Nanobody design against a small-conductance mechanosensitive channel

The starting design is a nanobody that sits on its target, a small-conductance mechanosensitive channel from Alphaproteobacteria, through two loops, CDR2 and CDR3. All structures here are computed, and each shift in binding is a prediction that no measurement has confirmed.

Target sequence, possibly a single domain: MIIPNGQAWGDVITNYSANPTRRVDFAFSIDYGDDIDKAMEVIRETLMADERVRPEPEIFMAVTAHGESSVDLTARVWVETGDYWAVYFAGLKNVKEAFDKNGISIPYPHRVNIAKKG

Starting nanobody, numbered sequentially along its chain: QVQLQESGGGLEQAGDSLRLSCAASGLTYSRSAMGWFRQAPGKEREFVAYISGYLGNTYYTNSVKGRFTISRDNAKNTVYLQMNSLKPEDTAVYYCARLLYFKARTETVKPDYWGQGTQVTVSS

Predicted structure:
């Protein structure tokens, strides 16, 4: 069955949906007492230093939520599809190390929530 | 209104040393990655050296590696370029810039603020 219009090219459109690049999504949490701008810059420098992270599209970063004792940050970068997992695991490790080096804390939940209710 | 101001340029003889300074003002954020660039007469501006804000990394283009050293004093918001063993080919206007990112393998840079430049002239 051959449809000579865009519908005949529906199977061809499926081939056009193949994606040689993929977005890697990171989520990080920091303490309320940490400097958000510093943390975001440490994340940005760390992720963009990876040669597998593409310069375009530009890295997306935002504060995405406030938890009970934390500020949640997201970062989104683009890679060649074959590099997805390598970049993901390297990014998690490298950002953790960069946070440690720069004194940025990951929140630790406390068991004394009764003492905090107000 | 970020302002970058280079200083320390001048006339030197081949083999001499010179230190350039880049003082930053108007920054309201945490410290940033910085770079040095140079432009010889009739040529395109070229990358010279990079220093990260928080990663502890530096990088040098091949023609200056081993002779030039980039450093920073964060308390003074100042970045330095120590230029040793100067050669006549180092003659150029030197610019500092704030970098949004730097990738060493491809030397891909994205500067968003530039200094006004300082002249370095090296006689043979």
């Amino acid at each position: 069955m051959i449809i000579p219009n865009g519908q005949a090219w529906g199977d061809v459109i499926t081939n056009y949906s193949a994606n040689p690049t993929r977005r890697v999504d990171f989520a990080f949490s920091i303490d309320y007492g940490d400097d958000i701008d510093k943390a975001m810059e440490v994340i940005r420098e760390t992720l963009m230093a990876d040669e597998r992270v593409r310069p375009e599209p530009e890295i997306f970063m935002a504060v995405t939520a406030h938890g009970e004792s934390s500020v949640d940050l997201t970062a989104r970068v683009w890679v060649e599809t074959g590099d997805y997992w390598a970049v993901y695991f390297a990014g998690l490790k490298n950002v953790k190390e960069a946070f440690d080096k720069n004194g940025i804390s990951i929140p630790y939940p406390h068991r004394v929530n009764i003492a905090k209710k107000g | 209104q970020v302002q970058l101001q280079e200083s320390g340029g001048g006339l030197e003889q081949a083999g001499d040393s010179l230190r350039l300074s880049c003082a930053a003002s108007g920054l309201t954020y945490s410290r940033s990655a910085m770079g040095w660039f140079r432009q010889a007469p009739g040529k395109e501006r070229e990358f010279v050296a990079y220093i990260s804000g928080y990663l502890g990394n530096t990088y040098y283009t091949n023609s200056v590696k081993g002779r030039f050293t980039i450093s920073r004093d964060n308390a003074k918001n100042t970045v330095y370029l120590q230029m040793n063993s100067l050669k006549p080919e180092d003659t150029a206007v030197y610019y500092c810039a704030r970098l949004l990112y730097f990738k060493a393998r491809t030397e891909t840079v994205k500067p968003d603020y530039w200094g006004q430049g300082t002249q370095v002239t090296v006689s043979s």

In CDR2, the binder's Y54 lies against target K38, E41, V42 and N102, and its L55 against target E45 and T46. The backbones of binder G53 and Y54 hydrogen-bond to E45, on a target helix. In CDR3, binder Y101 rests on target M48 and P55, binder K103 hydrogen-bonds to the target backbone at M48, D50 and V53, and binder K110 forms a salt bridge with target E58.

Each trial alters the best design so far and is compared with it. Changes are always in the binder and carry forward only when the modelled interface improves.

1. Problem: What do K103Y and K110R, both in CDR3, do? Solution: The modelled interface deteriorates. Lysine's amine could reach three backbone sites on the target; Y103 bonds to just one, at E51, while leaning on E51 and P55. R110 trades target E58 for E56. Binder Y101 gains contacts, but Y54, L55 and A104 each lose a backbone hydrogen bond, and these losses may outweigh the gains.

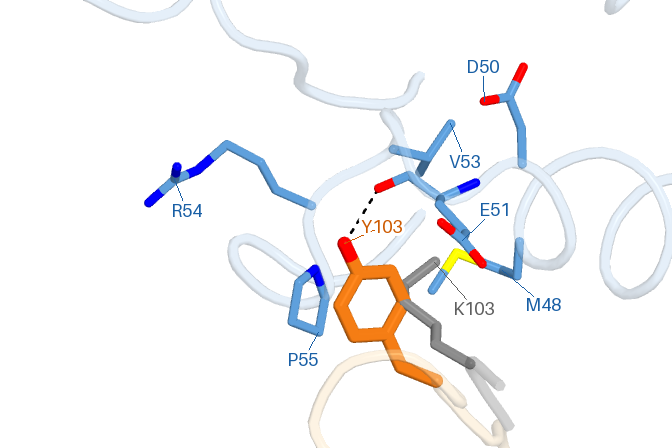
K103Y near target M48, D50, E51, V53 and P55, with the old side chain gray, the new one orange and target residues blue. These views use one predicted model apiece and draw its polar contacts as dashes; some don't hold up in repeat predictions, and the text doesn't count them.

2. Problem: How does the design respond to Y29I and S32R in CDR1, with S52I in CDR2? Solution: The modelled interface deteriorates sharply, and no reliable pose emerges. Y29 only grazed target D37, and the serines made faint contact around target E45. Larger side chains may crowd that helix, even an arginine whose charge suits its glutamates.

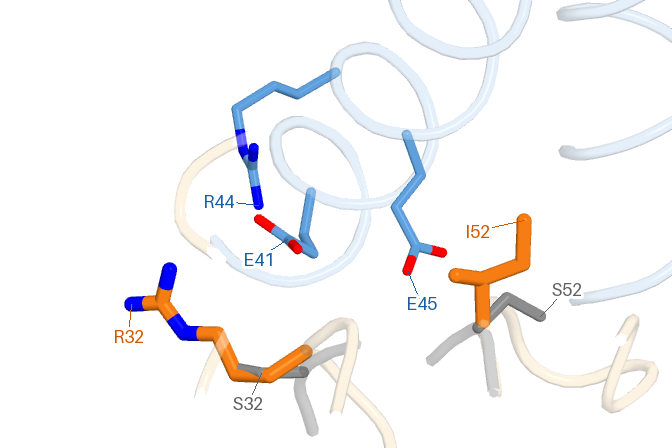
S32R and S52I beside target E41, R44 and E45.

3. Problem: What follows from T106D and K110R in CDR3? Solution: The modelled interface improves, and both changes carry forward. K110 paired with target E58 alone, whereas R110 reaches both E56 and E58, as arginine's broad, positive tip allows. Position 106 has no lasting target contact before or after. The extra salt bridge is a plausible cause, though T106D may contribute indirectly.

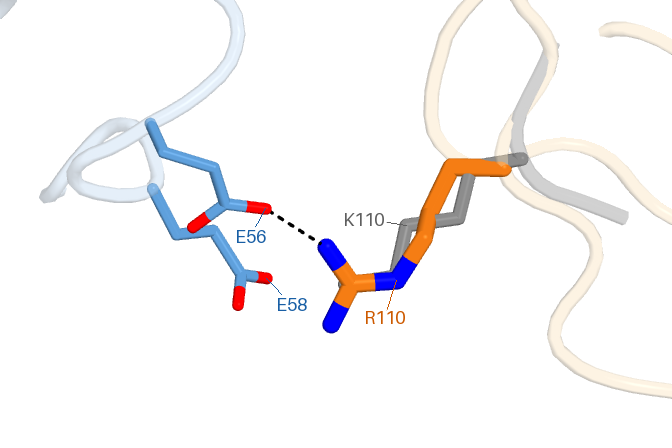
K110R with target E56 and E58.

4. Problem: How do the neighbouring CDR2 changes S52M and G53N fare? Solution: There is a large deterioration in the modelled interface. M52 covers target E45 and A49, where serine only brushed E45, and N53 keeps the backbone bond to E45. Despite other new contacts, including a salt bridge from binder R31 to target D35, binder A33 and Y54 lose backbone bonds to target E45 and N102, respectively. The contacts do not readily explain so large a drop; the loop may need glycine's conformational freedom.

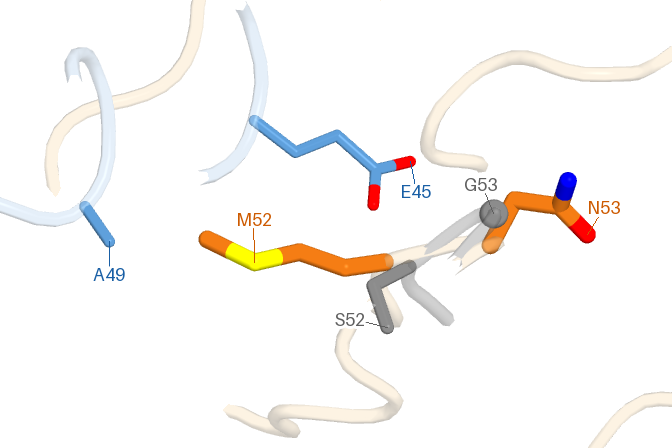
S52M and G53N next to target E45 and A49.

5. Problem: What happens with S32G in CDR1, plus K103Y and V109G in CDR3? Solution: The modelled interface deteriorates greatly, and the pose shifts. S32 had rested on target E41 and K103 had held three target backbone sites, but neither replacement keeps a steady contact. Position 109 has none either way. Binder Y54 also loses its packing on target V42, suggesting that the disturbance spreads to CDR2.

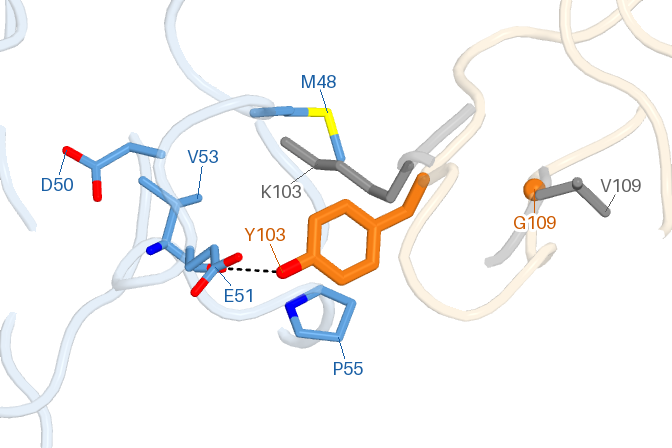
K103Y and V109G, with target M48, D50, E51, V53 and P55.

6. Problem: And what of S32G and K103Y on their own? Solution: Again the modelled interface deteriorates steeply, so the drop does not require V109G. G32 only skims target E41. Y103 settles on target E51 and P55, with one backbone bond replacing lysine's three, and binder Y54 loses its hold on target N102. A few new contacts elsewhere apparently fail to compensate.

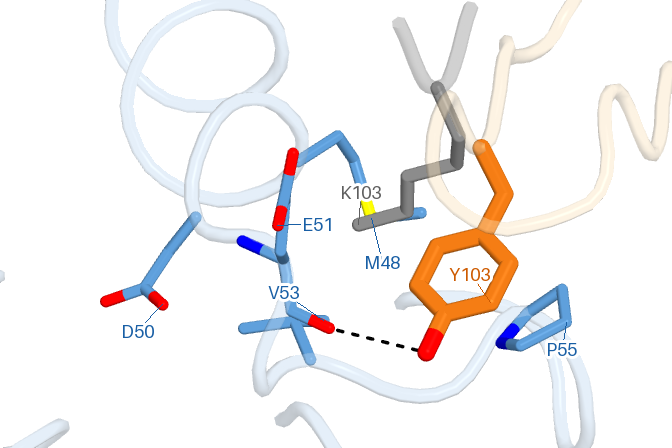
K103Y among target M48, D50, E51, V53 and P55.

7. Problem: What comes of Y54H in CDR2 together with Y101V in CDR3? Solution: A severe deterioration of the modelled interface follows, with no dependable pose. Y54 spanned target K38, E41, V42 and N102, while Y101 covered target M48 and P55. Histidine and valine are both smaller, so each loop probably loses packing surface, though their shares cannot be separated.

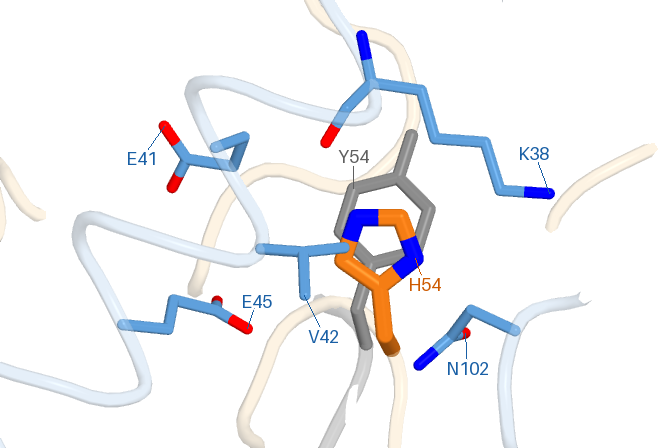
Y54H with target K38, E41, V42, E45 and N102.

8. Problem: What is the effect of G53R and L55F in CDR2? Solution: The modelled interface deteriorates markedly, leaving the binder's placement uncertain. G53 brought its backbone right up to target E45, and L55 fitted against target E45 and T46. A long arginine and a rigid ring may not fit so close to the helix.

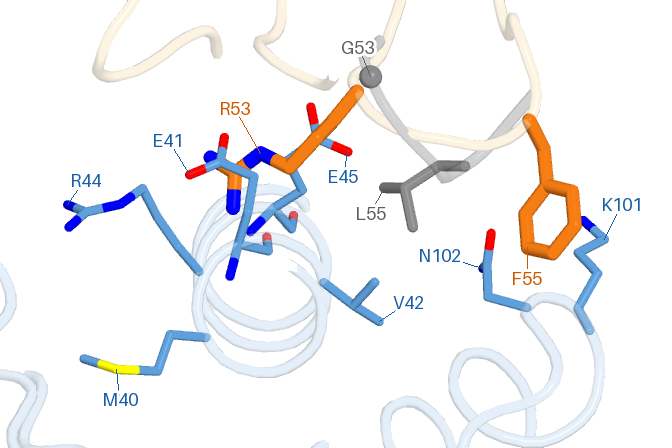
G53R and L55F near target E41, V42, E45, K101 and N102.

9. Problem: How do R31K and S32D in CDR1 combine with R105Y in CDR3? Solution: They bring a large deterioration in the modelled interface, and no trustworthy pose. R31 grazed target E41, S32 rested on it, and R105 lay against target E51. Adding an acid near one glutamate while removing a positive charge near another probably suits this acidic surface poorly.

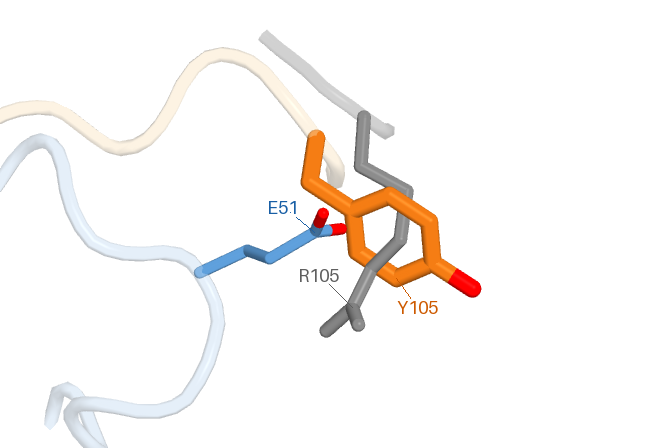
R105Y beside target E51.

10. Problem: Where do G53L and L55S leave CDR2? Solution: The modelled interface deteriorates badly, without a convincing pose. Leucine adds bulk where glycine's backbone met target E45, and serine removes most of the nonpolar surface that lay on target E45 and T46. Either could unseat the loop.

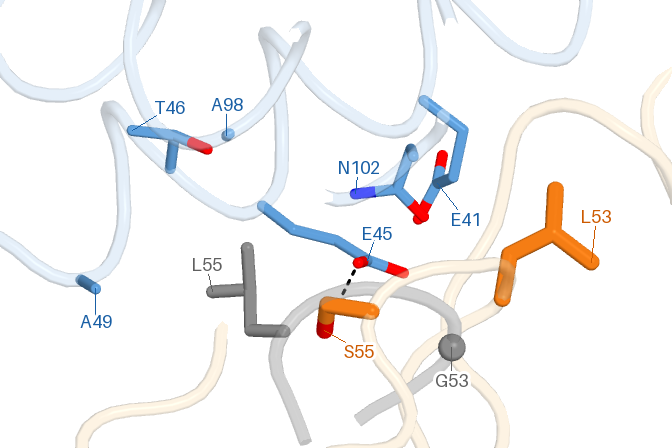
G53L and L55S with target E41, E45, T46 and A49.

11. Problem: What results from S32N in CDR1 and L55E in CDR2? Solution: For this pair, the modelled interface deteriorates heavily and the pose cannot be settled. Asparagine enlarges a small residue that sat on target E41. Glutamate puts a negative charge where leucine lay on target E45, which would be expected to repel it.

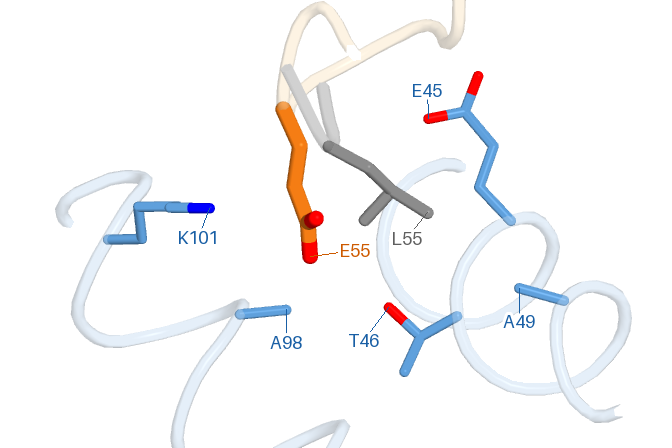
L55E near target E45, T46, A49 and K101.

12. Problem: What does K103Y do alongside E107G in CDR3? Solution: The modelled interface improves, and this becomes the best design so far. Giving up lysine's three bonds, Y103 lies across target M48, V53, R54 and P55 and hydrogen-bonds to the backbone of target I59. Binder Y101 leaves target P55 for R44, E58 and I59. Position 107 has no steady contact in either form, but glycine may let the loop seat the ring differently. K103Y lost in three other combinations, so its value seems to depend on its companions.

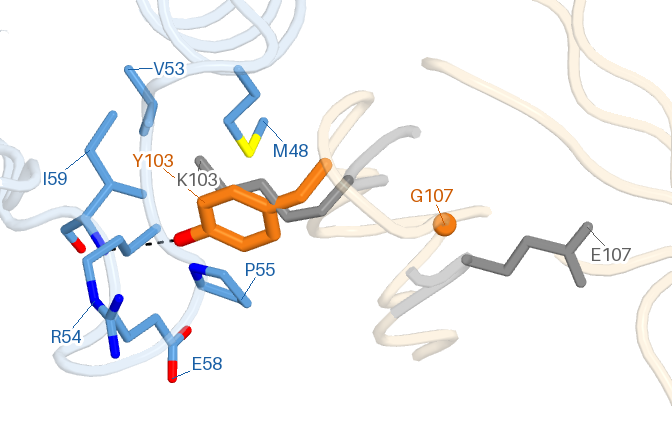
K103Y and E107G, with target M48, V53, R54, P55, E58 and I59.

13. Problem: How does the design take S52I and G53S in CDR2, with D106Q in CDR3? Solution: The modelled interface deteriorates sharply, and no clear pose is found. S52 and D106 only brushed target E45 and P55, respectively, while G53 bonded to E45. Every replacement of G53 so far has accompanied a large loss, as has isoleucine at 52 both times, so this tight stretch of CDR2 is the likelier cause.

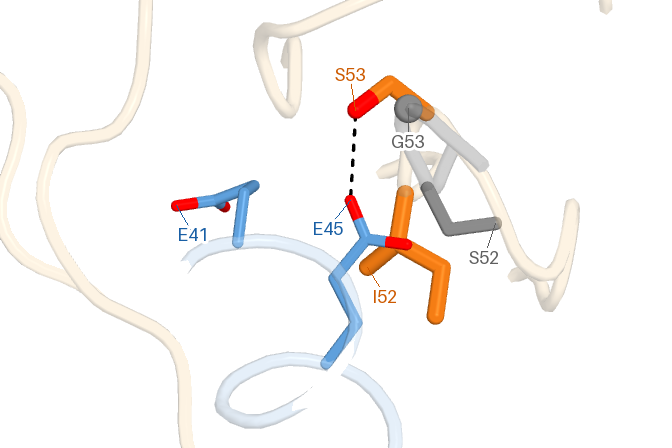
S52I and G53S beside target E41 and E45.

14. Problem: What about Y50P and L55D in CDR2, with D106N in CDR3? Solution: The modelled interface deteriorates greatly, and the binder adopts a different pose. Positions 50 and 106 lose their faint contacts with target E45 and P55. D55 gives up leucine's packing on target E45 and T46 and ends up near the like charge of target E51. Proline may also distort the strand leading into CDR2.

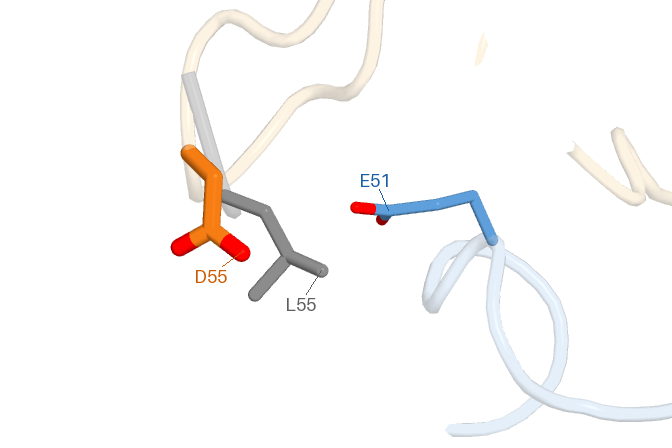
L55D with target E51.

15. Problem: What do Y50S and L55G do in CDR2? Solution: The deterioration of the modelled interface is large, and no credible pose remains. Y50 made only slight contact with target E45, but glycine removes the whole side chain that covered E45 and T46. With larger, smaller and acidic replacements all in losing designs, leucine's size and nonpolar character appear to suit this spot.

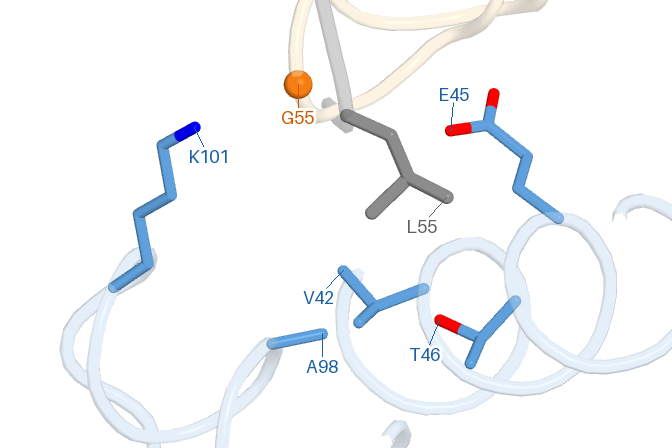
L55G near target V42, E45, T46 and K101.

16. Problem: What follows from Y29S and S30G in CDR1, with S52M in CDR2? Solution: The modelled interface improves, and all three changes are kept. Positions 29 and 30 have no steady target contact before or after. M52 extends serine's faint touch into packing on target E45 and A49, and binder Y54, L55 and F102 gain contacts with E45, although Y101 leaves target R44. Methionine's flexible, unbranched chain may fit where isoleucine does not. It made the same contacts in trial 4, which casts suspicion on G53N there, though the rest of the binder differs too.

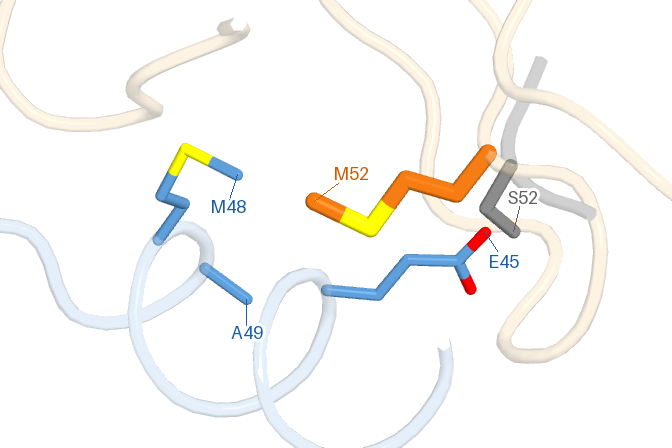
S52M with target E45, M48 and A49.

17. Problem: How do Y103S and T108E fare in CDR3? Solution: The modelled interface deteriorates severely, and the pose becomes unreliable. Serine is too short to reproduce tyrosine's coverage of target M48, V53, R54 and P55 or its reach to I59. T108 lay on target P55, so glutamate there may also bring an unfavorable charge near target E56 and E58.

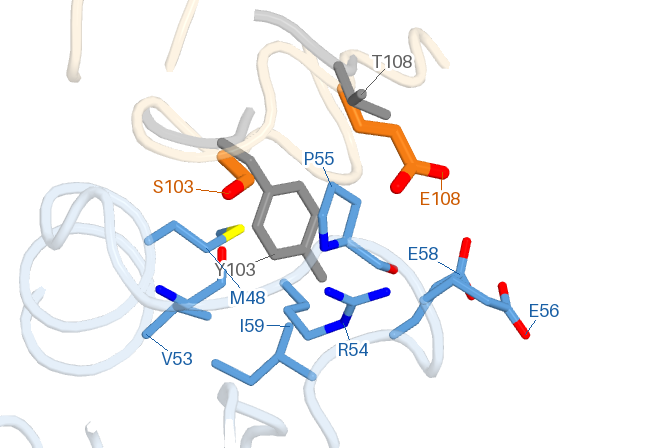
Y103S and T108E near target M48, R54, P55, E56, E58 and I59.

The best design overall comes from trial 16 and carries Y29S, S30G, S52M, K103Y, T106D, E107G and K110R. Its modelled interface is confidently placed and greatly improved over the start.

Final nanobody: QVQLQESGGGLEQAGDSLRLSCAASGLTSGRSAMGWFRQAPGKEREFVAYIMGYLGNTYYTNSVKGRFTISRDNAKNTVYLQMNSLKPEDTAVYYCARLLYFYARDGTVRPDYWGQGTQVTVSS

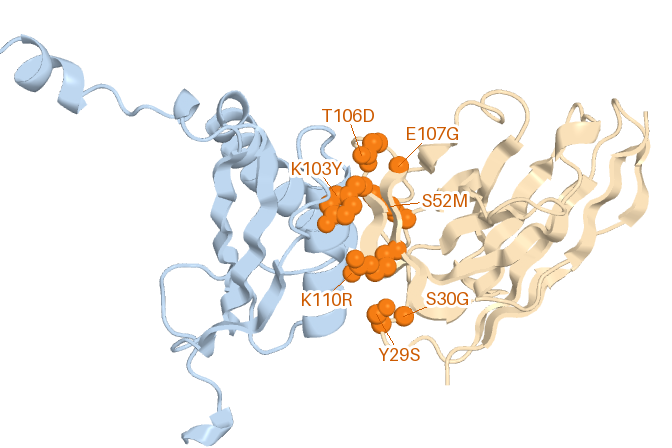
The whole final complex, with the target pale blue, the binder pale orange and the side chains that differ from the start as orange spheres.

What does this target want from a binder? Along the target helix around E45, the predictions favor close packing and backbone hydrogen bonds. That means a flexible nonpolar methionine at binder position 52, glycine at 53, a large aromatic at 54 over target K38, E41, V42 and N102, and leucine at 55 against target E45 and T46.

Around target M48 and the following loop, they favor aromatics at binder positions 101 to 103, with the tyrosine at 103 accompanied by glycine at 107. Positive side chains suit the acidic edges: in the final model, binder R105 forms a salt bridge with target E80, despite lying near target R54, and binder R110 pairs with target E58.

The predictions argue against replacing binder G53, L55 or S32, putting isoleucine at 52, shrinking the interface tyrosines, or placing acids directly against the target's glutamates. Since every trial combines changes, these preferences are inferences from patterns, and none rests on a single change tested alone.